The target, an immunity protein 35 domain-containing protein from Pseudomonadota, possibly just one domain of it: MPAITAADAFSLAQERLTQLARSANEQFEFLVDETREVEQGWVFFFNSVDFVRTRNPLYALAGNGPIFVSLEGKILSLPSTIPWEDSLRQYLLRRG

The starting binder, a nanobody (VHH): QVQLVESGGGMVQPGGSLRLSCAASGFTFEVLYESWVRRAPGKGPEWVSTISGSGGSTDYADSVKGRFTISRDNAKNTLYLQMNSLKPEDTALYYCAKTVRDGGGTAVYWGQGTQVTVSS

Predicted structure:
């Protein structure tokens, strides 16, 4: 299976973020500087548009876990309450 | 235990200067941003300034640009706000905040505030 590109992964993550924003009736944006590239794909962090653009802590939202996109293009929302590294590790163990 | 303690507030005449400090302890989180927010009497909270956890970028509210400078000393784990050319409208309770990566999400920790009073 050919690996997708970082640009493809970002586009997939954006699709998921749009769905989450609609479901929550919120406006979200990625914290691009916080993106983590790992061996198995990418982890994308996000928060409210107001927080991302102003860095004003009064707009910071809790409880929004990151979006993982695998090299194969699988999309997974990770929980906010567990370290994202642990969440990803658990996912990978169950896969294989 | 996580703790933020502000200091350096006080009374000063218009045109004067103060340097606020925020000492942090017990933090093991990845720090995303550090900020100052103020609350004037009878008003809601007003954002003042933010510095990135790396220290590479700073931003300020229009009302304080050119007069206030945010900075940090990583060795002392301390955030600063240098306030120059103070005006009566700067009178407020000043809070520091740390925005951190906590779990898979974001958390903000606040101090208790230090009072700044600017009057003749």
């Amino acid at each position: 299976m050919p690996a997708i590109t970082a640009a493809d992964a970002f586009s997939l993550a954006q699709e998921r973020l749009t769905q989450l924003a609609r479901s929550a009736n919120e406006q979200f944006e990625f914290l691009v500087d916080e993106t983590r590239e790992v061996e198995q794909g990418w982890v994308f962090f996000f928060n409210s548009v107001d927080f991302v653009r102003t860095r004003n802590p009064l707009y910071a939202l809790a409880g929004n876990g990151p979006i993982f996109v695998s090299l194969e293009g699988k999309i997974l929302s990770l929980p906010s309450t567990i370290p994202w590294e642990d969440s990803l590790r658990q996912y990978l163990l169950r896969r294989g | 235990q996580v703790q933020l303690v502000e200091s350096g507030g006080g009374m000063v005449q218009p045109g004067g200067s103060l340097r606020l400090s925020c000492a942090a302890s017990g933090f093991t989180f990845e720090v995303l941003y550090e900020s100052w927010v103020r609350r004037a009497p009878g008003k809601g909270p007003e954002w003042v300034s933010t510095i990135s956890g790396s220290g590479g970028s700073t931003d300020y509210a229009d009302s304080v640009k050119g007069r206030f400078t945010i900075s940090r000393d990583n060795a002392k784990n301390t955030l600063y706000l240098q306030m120059n050319s103070l005006k009566p409208e700067d009178t407020a309770l000043y809070y520091c905040a740390k925005t951190v990566r906590d779990g898979g999400g974001t958390a903000v920790y606040w101090g208790q505030g230090t009072q700044v009073t600017v009057s003749s």

Both chains are numbered sequentially, with no antibody numbering scheme. All structures were computed models of the complex, and all outcomes were predictions drawn from them, not measurements.

The site included a largely hydrophobic patch at target F51, P57 and L58, with R55 beside it. The binder covered this area with framework residues and all three of its variable loops (CDRs). CDR1 also met the charged target residues E34 and R36, while CDR3 reached target F45 and the loop carrying S80 and I82. Each variant was made from the incumbent, the best design so far.

## Variant 1: S35F

S35F, in CDR1, sent computed binding sharply down. The serine had rested against target P57. Phenylalanine also reached target F51 and R55, but binder Y33 lost its contact with F51 and binder V108 lost P57. The ring probably crowded its neighbours.

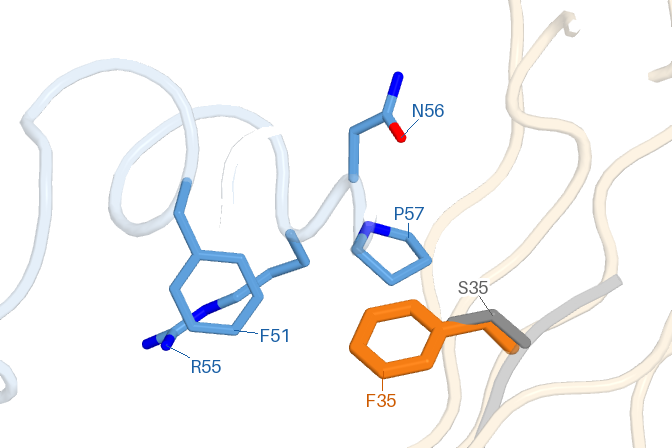
S35F is shown with the old side chain in gray, the new one in orange, and target F51, R55, N56 and P57 in blue. In every panel, a dashed line is a polar contact in that particular model; only those that persist from model to model count as bonds in the text.

## Variant 2: T99F

T99F, in CDR3, made a much poorer predicted binder. Threonine had packed against target F51, and phenylalanine added target L31, N47 and A60. Binder R101 gained a salt bridge to target E34 but came near the like-charged target R36. Despite the extra contacts, the ring may have been too large for this position.

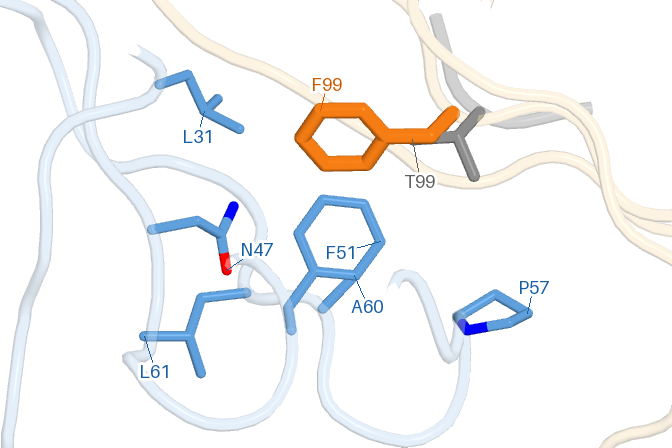
T99F is shown among target L31, N47, F51 and A60.

## Variant 3: G105R

With G105R, in CDR3, the design was less likely to bind, by the model. Glycine had formed a backbone-to-backbone hydrogen bond with target S80. Arginine lay against target A62 and S80 without that bond, apparently an unfavorable exchange.

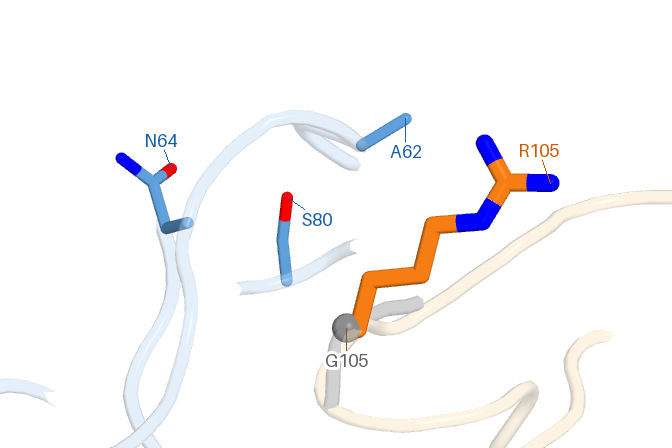
G105R appears beside target A62, N64 and S80.

## Variant 4: S57N

Computed binding went down with S57N, in CDR2. Serine had hydrogen-bonded to target R55, whereas asparagine only grazed it. Both side chains are polar, so the bond probably depended on the reach and direction of the short hydroxyl.

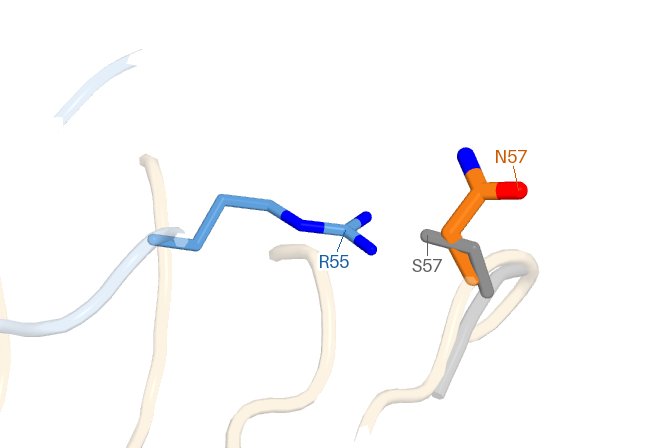
S57N is drawn next to target R55.

## Variant 5: Y33M

Y33M, in CDR1, left computed binding about level, and the starting design remained the incumbent. Methionine kept tyrosine's contacts with target F51 and R55 and added P57, which binder A97 lost. An aromatic ring did not seem essential here.

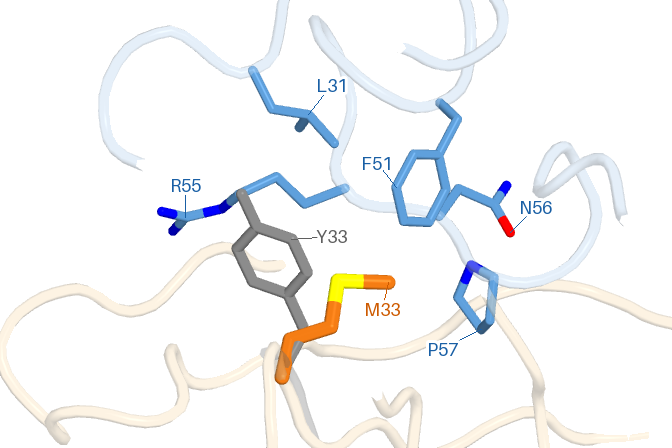
Y33M is shown with target F51, R55 and P57.

## Variant 6: T106I

T106I, in CDR3, gave a better predicted binder and was carried forward. Threonine and isoleucine alike only brushed target N47, A60, L61 and A62, so these contacts did not explain the gain. A nonpolar side chain may have suited the mostly nonpolar surroundings. Elsewhere, binder R101 formed a salt bridge with target E34 and approached target R36.

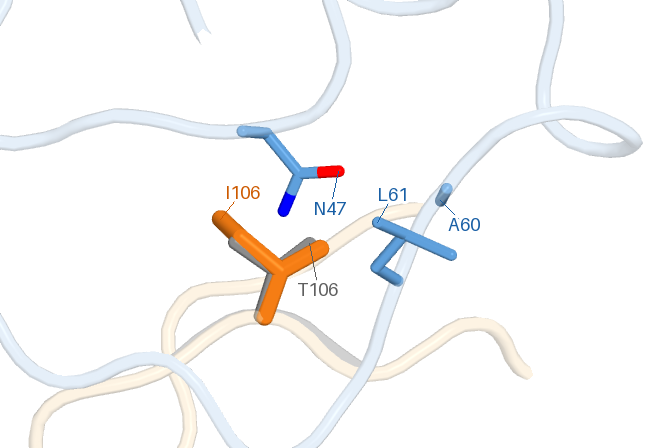
T106I appears near target N47, A60 and L61.

## Variant 7: G104A

G104A, in CDR3, lowered computed binding relative to the new incumbent. Alanine kept glycine's backbone hydrogen bonds to target S80 and I82 and added packing against target P66, S80 and W84. Binder G105 gained a backbone bond to S80, while binder L32 lost contact with target E34. The contacts gave no clear cause, though the loop may have needed glycine's backbone freedom.

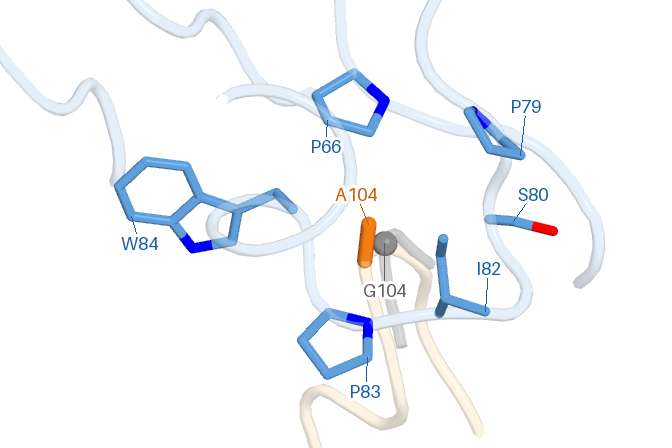
G104A is shown among target P66, S80, I82 and W84.

## Variant 8: E30D

E30D, in CDR1, made little difference to predicted binding and was not kept. The shorter aspartate retained the salt bridge to target R36 and no longer sat close to the negative target E34. Easing that possible repulsion brought no evident benefit.

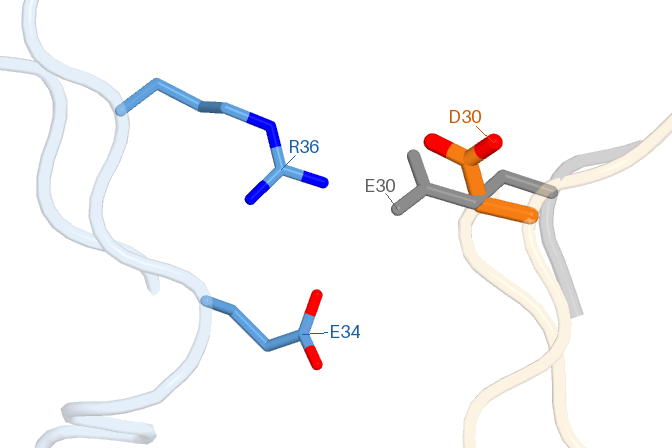
E30D is drawn with target E34 and R36.

## Variant 9: I106R

I106R made the design far less likely to bind, by the model. Isoleucine had lightly touched target N47, A60, L61 and A62, but the arginine variant could not be placed reliably, leaving no contacts to compare. A long, charged side chain plausibly fitted badly in this mostly nonpolar space.

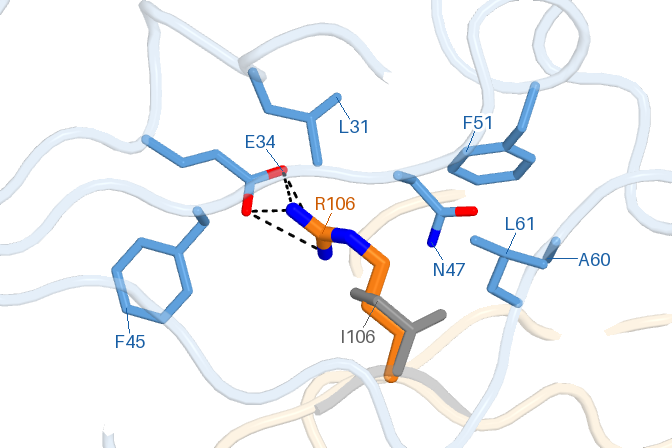
I106R is shown with target residues including N47, F51, A60 and L61.

## Variant 10: G103I

Computed binding fell steeply with G103I, in CDR3. Glycine had skimmed target S80, I82, P83 and W84. Isoleucine packed against target T81, I82 and P83 and made a backbone hydrogen bond to W84, but binder G104 lost its backbone bonds to S80 and I82. The branched side chain probably disturbed the pairing of the two loops.

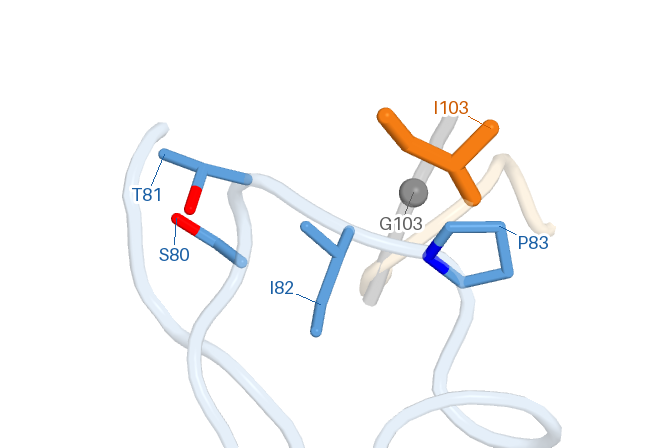
G103I appears beside target S80, T81, I82 and P83.

## Variant 11: R101Y

R101Y, in CDR3, raised computed binding, and the incumbent became T106I+R101Y. Arginine had touched target F45 and formed a salt bridge with E34, while lying close to the positive target R36. Tyrosine kept the F45 contact, packed against E34 and hydrogen-bonded to it. Binder L32 also gained contact with target F51. The neutral ring probably served both E34 and F45 without repelling R36.

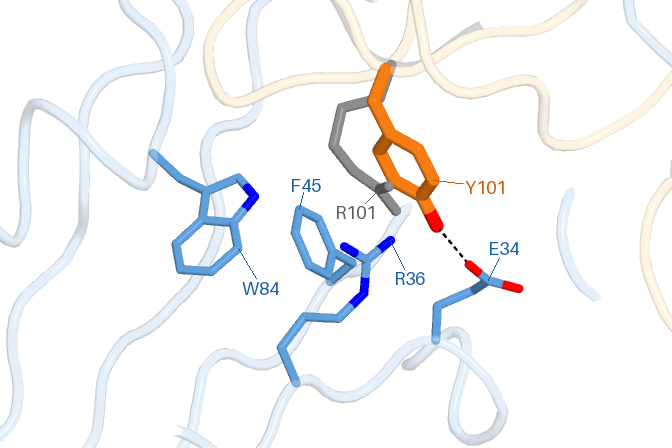
R101Y is shown among target E34, R36, F45 and W84.

## Variant 12: G103R

G103R produced a far poorer predicted binder. Where glycine had hardly met the target loop, arginine leaned on target I82. Binder V37 and I106 gained contacts with target L58 and L31, respectively. However, binder G104 lost its bond to target S80, binder D59 its salt bridge to target R55, and binder L32 its contact with target F51. Making room for arginine seemed to shift the wider interface.

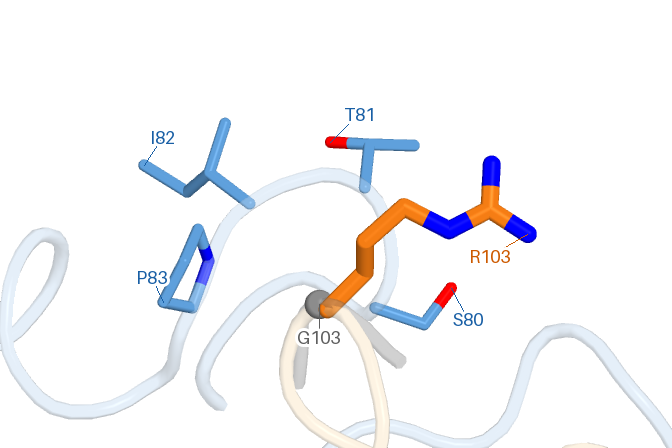
G103R is drawn alongside target S80 through P83.

## Variant 13: G103L

With G103L, computed binding went down. Leucine replaced glycine's faint contacts with packing against target T81, I82 and P83, and nothing was lost elsewhere. The contacts did not account for the drop, which may have reflected a loop shape that favored glycine.

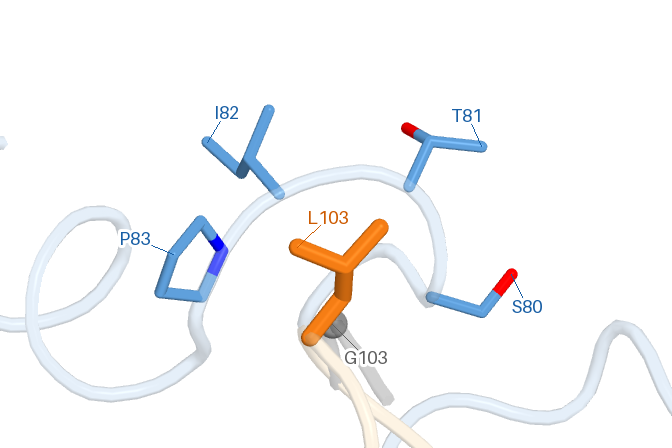
G103L is shown with target S80, T81, I82 and P83.

## Variant 14: L32I

L32I, in CDR1, left the design much less likely to bind, by the model. Leucine had packed against target E34 and F51, but isoleucine only grazed E34, although binder I106 gained contact with target N47. The two side chains are isomers, so branching nearer the backbone probably spoiled the fit.

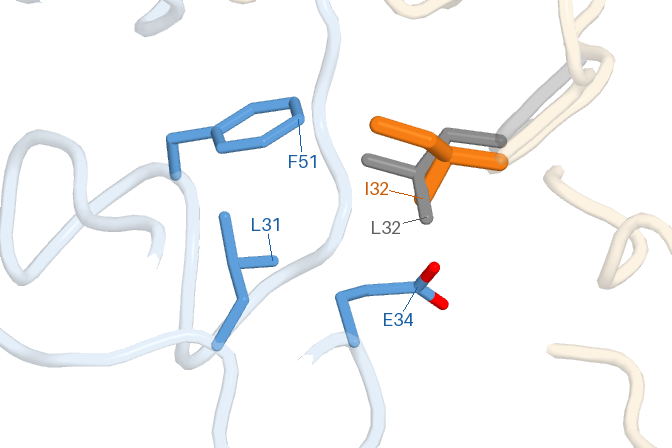
L32I appears near target L31, E34 and F51.

## Variant 15: T99Y

T99Y brought a large fall in computed binding. Threonine had sat against target F51, while the tyrosine variant yielded no trustworthy arrangement of the complex. Together with T99F, this suggested too little room for an aromatic ring.

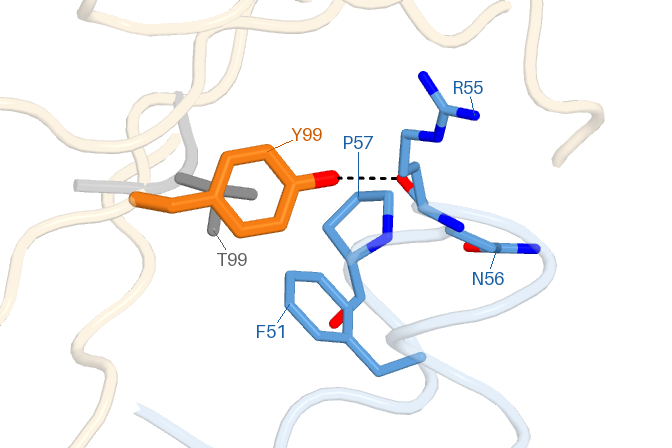
T99Y is drawn with target F51, R55, N56 and P57.

## Variant 16: G103Q

The G103Q variant was a much poorer predicted binder. Glutamine packed against target T81 and I82, in a loop that glycine had only brushed. Binder I106 gained contact with target N47, but binder Y101 lost its hydrogen bond to target E34. Nonpolar, charged and neutral polar replacements had now all fared worse, pointing to a need for glycine's small size or flexibility.

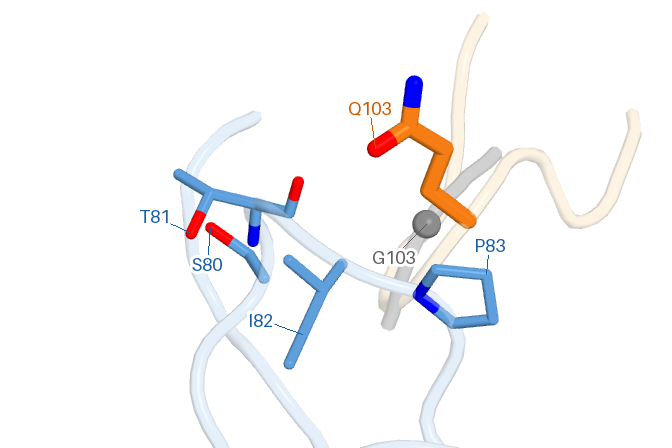
G103Q appears alongside target S80 through P83.

## Variant 17: E30K

E30K reduced computed binding. Glutamate had paired with target R36 while lying near target E34, and lysine reversed this, pairing with E34 while lying near R36. Binder I106 gained contact with target L31, but binder L32, D59 and G104 lost their respective interactions with target F51, R55 and S80. Those losses may have mattered more than the change of salt-bridge partner.

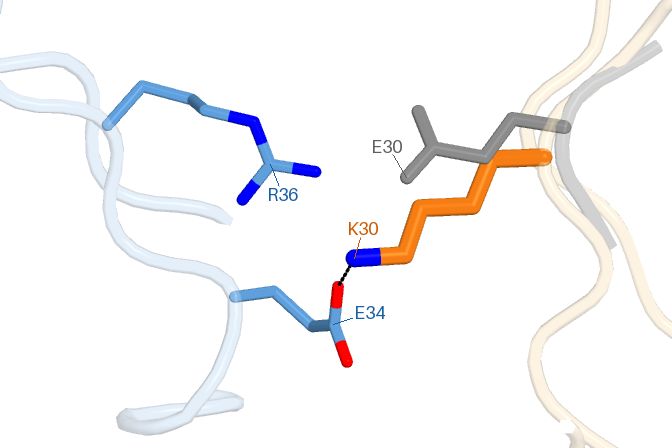
E30K is shown beside target E34 and R36.

## The final design

The best design overall was T106I+R101Y, a better predicted binder than the start, with a confidently modelled interface.

Its sequence: QVQLVESGGGMVQPGGSLRLSCAASGFTFEVLYESWVRRAPGKGPEWVSTISGSGGSTDYADSVKGRFTISRDNAKNTLYLQMNSLKPEDTALYYCAKTVYDGGGIAVYWGQGTQVTVSS

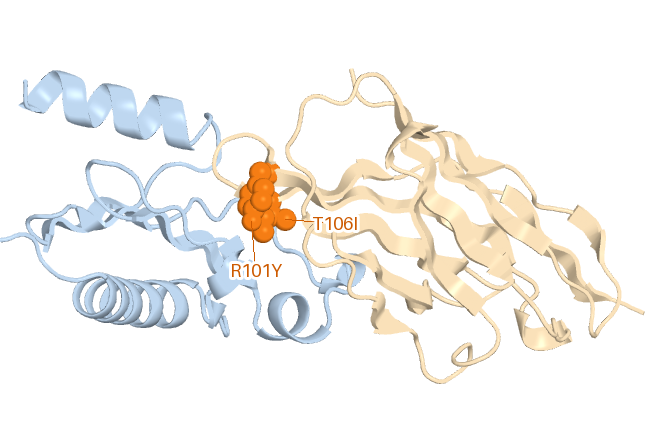
The whole final complex is shown with the target in pale blue, the binder in pale orange, and the side chains changed by T106I+R101Y as orange spheres.

## What this target wants from a binder

In CDR3, the predictions favored uncharged side chains at binder positions 101 and 106. Tyrosine at 101 offered a ring to target F45 and a hydrogen bond to target E34. Isoleucine at 106, which packed against target F51 in the final model, was preferred to threonine and strongly preferred to arginine. Between them, the predictions favored glycine at 103, 104 and 105, with the G104 backbone bonded to target S80 and I82.

Around target F51 and P57, the models preferred binder L32 to its isomer and the small S35 and T99 to aromatic rings, while position 33 accepted tyrosine or methionine. Binder P45, W47, A97, V108 and W110 covered target N56 through L58, but were never edited. The favored polar contacts were an acidic residue at binder position 30 facing target R36, and serine at 57 bonding to target R55, alongside the untested binder T50 and D59.

The predictions argued against rings at binder positions 35 and 99, positive charge at 30 and 106, and added side chains in the glycine stretch. Extra contacts alone were a poor guide to computed binding, especially when they displaced existing ones.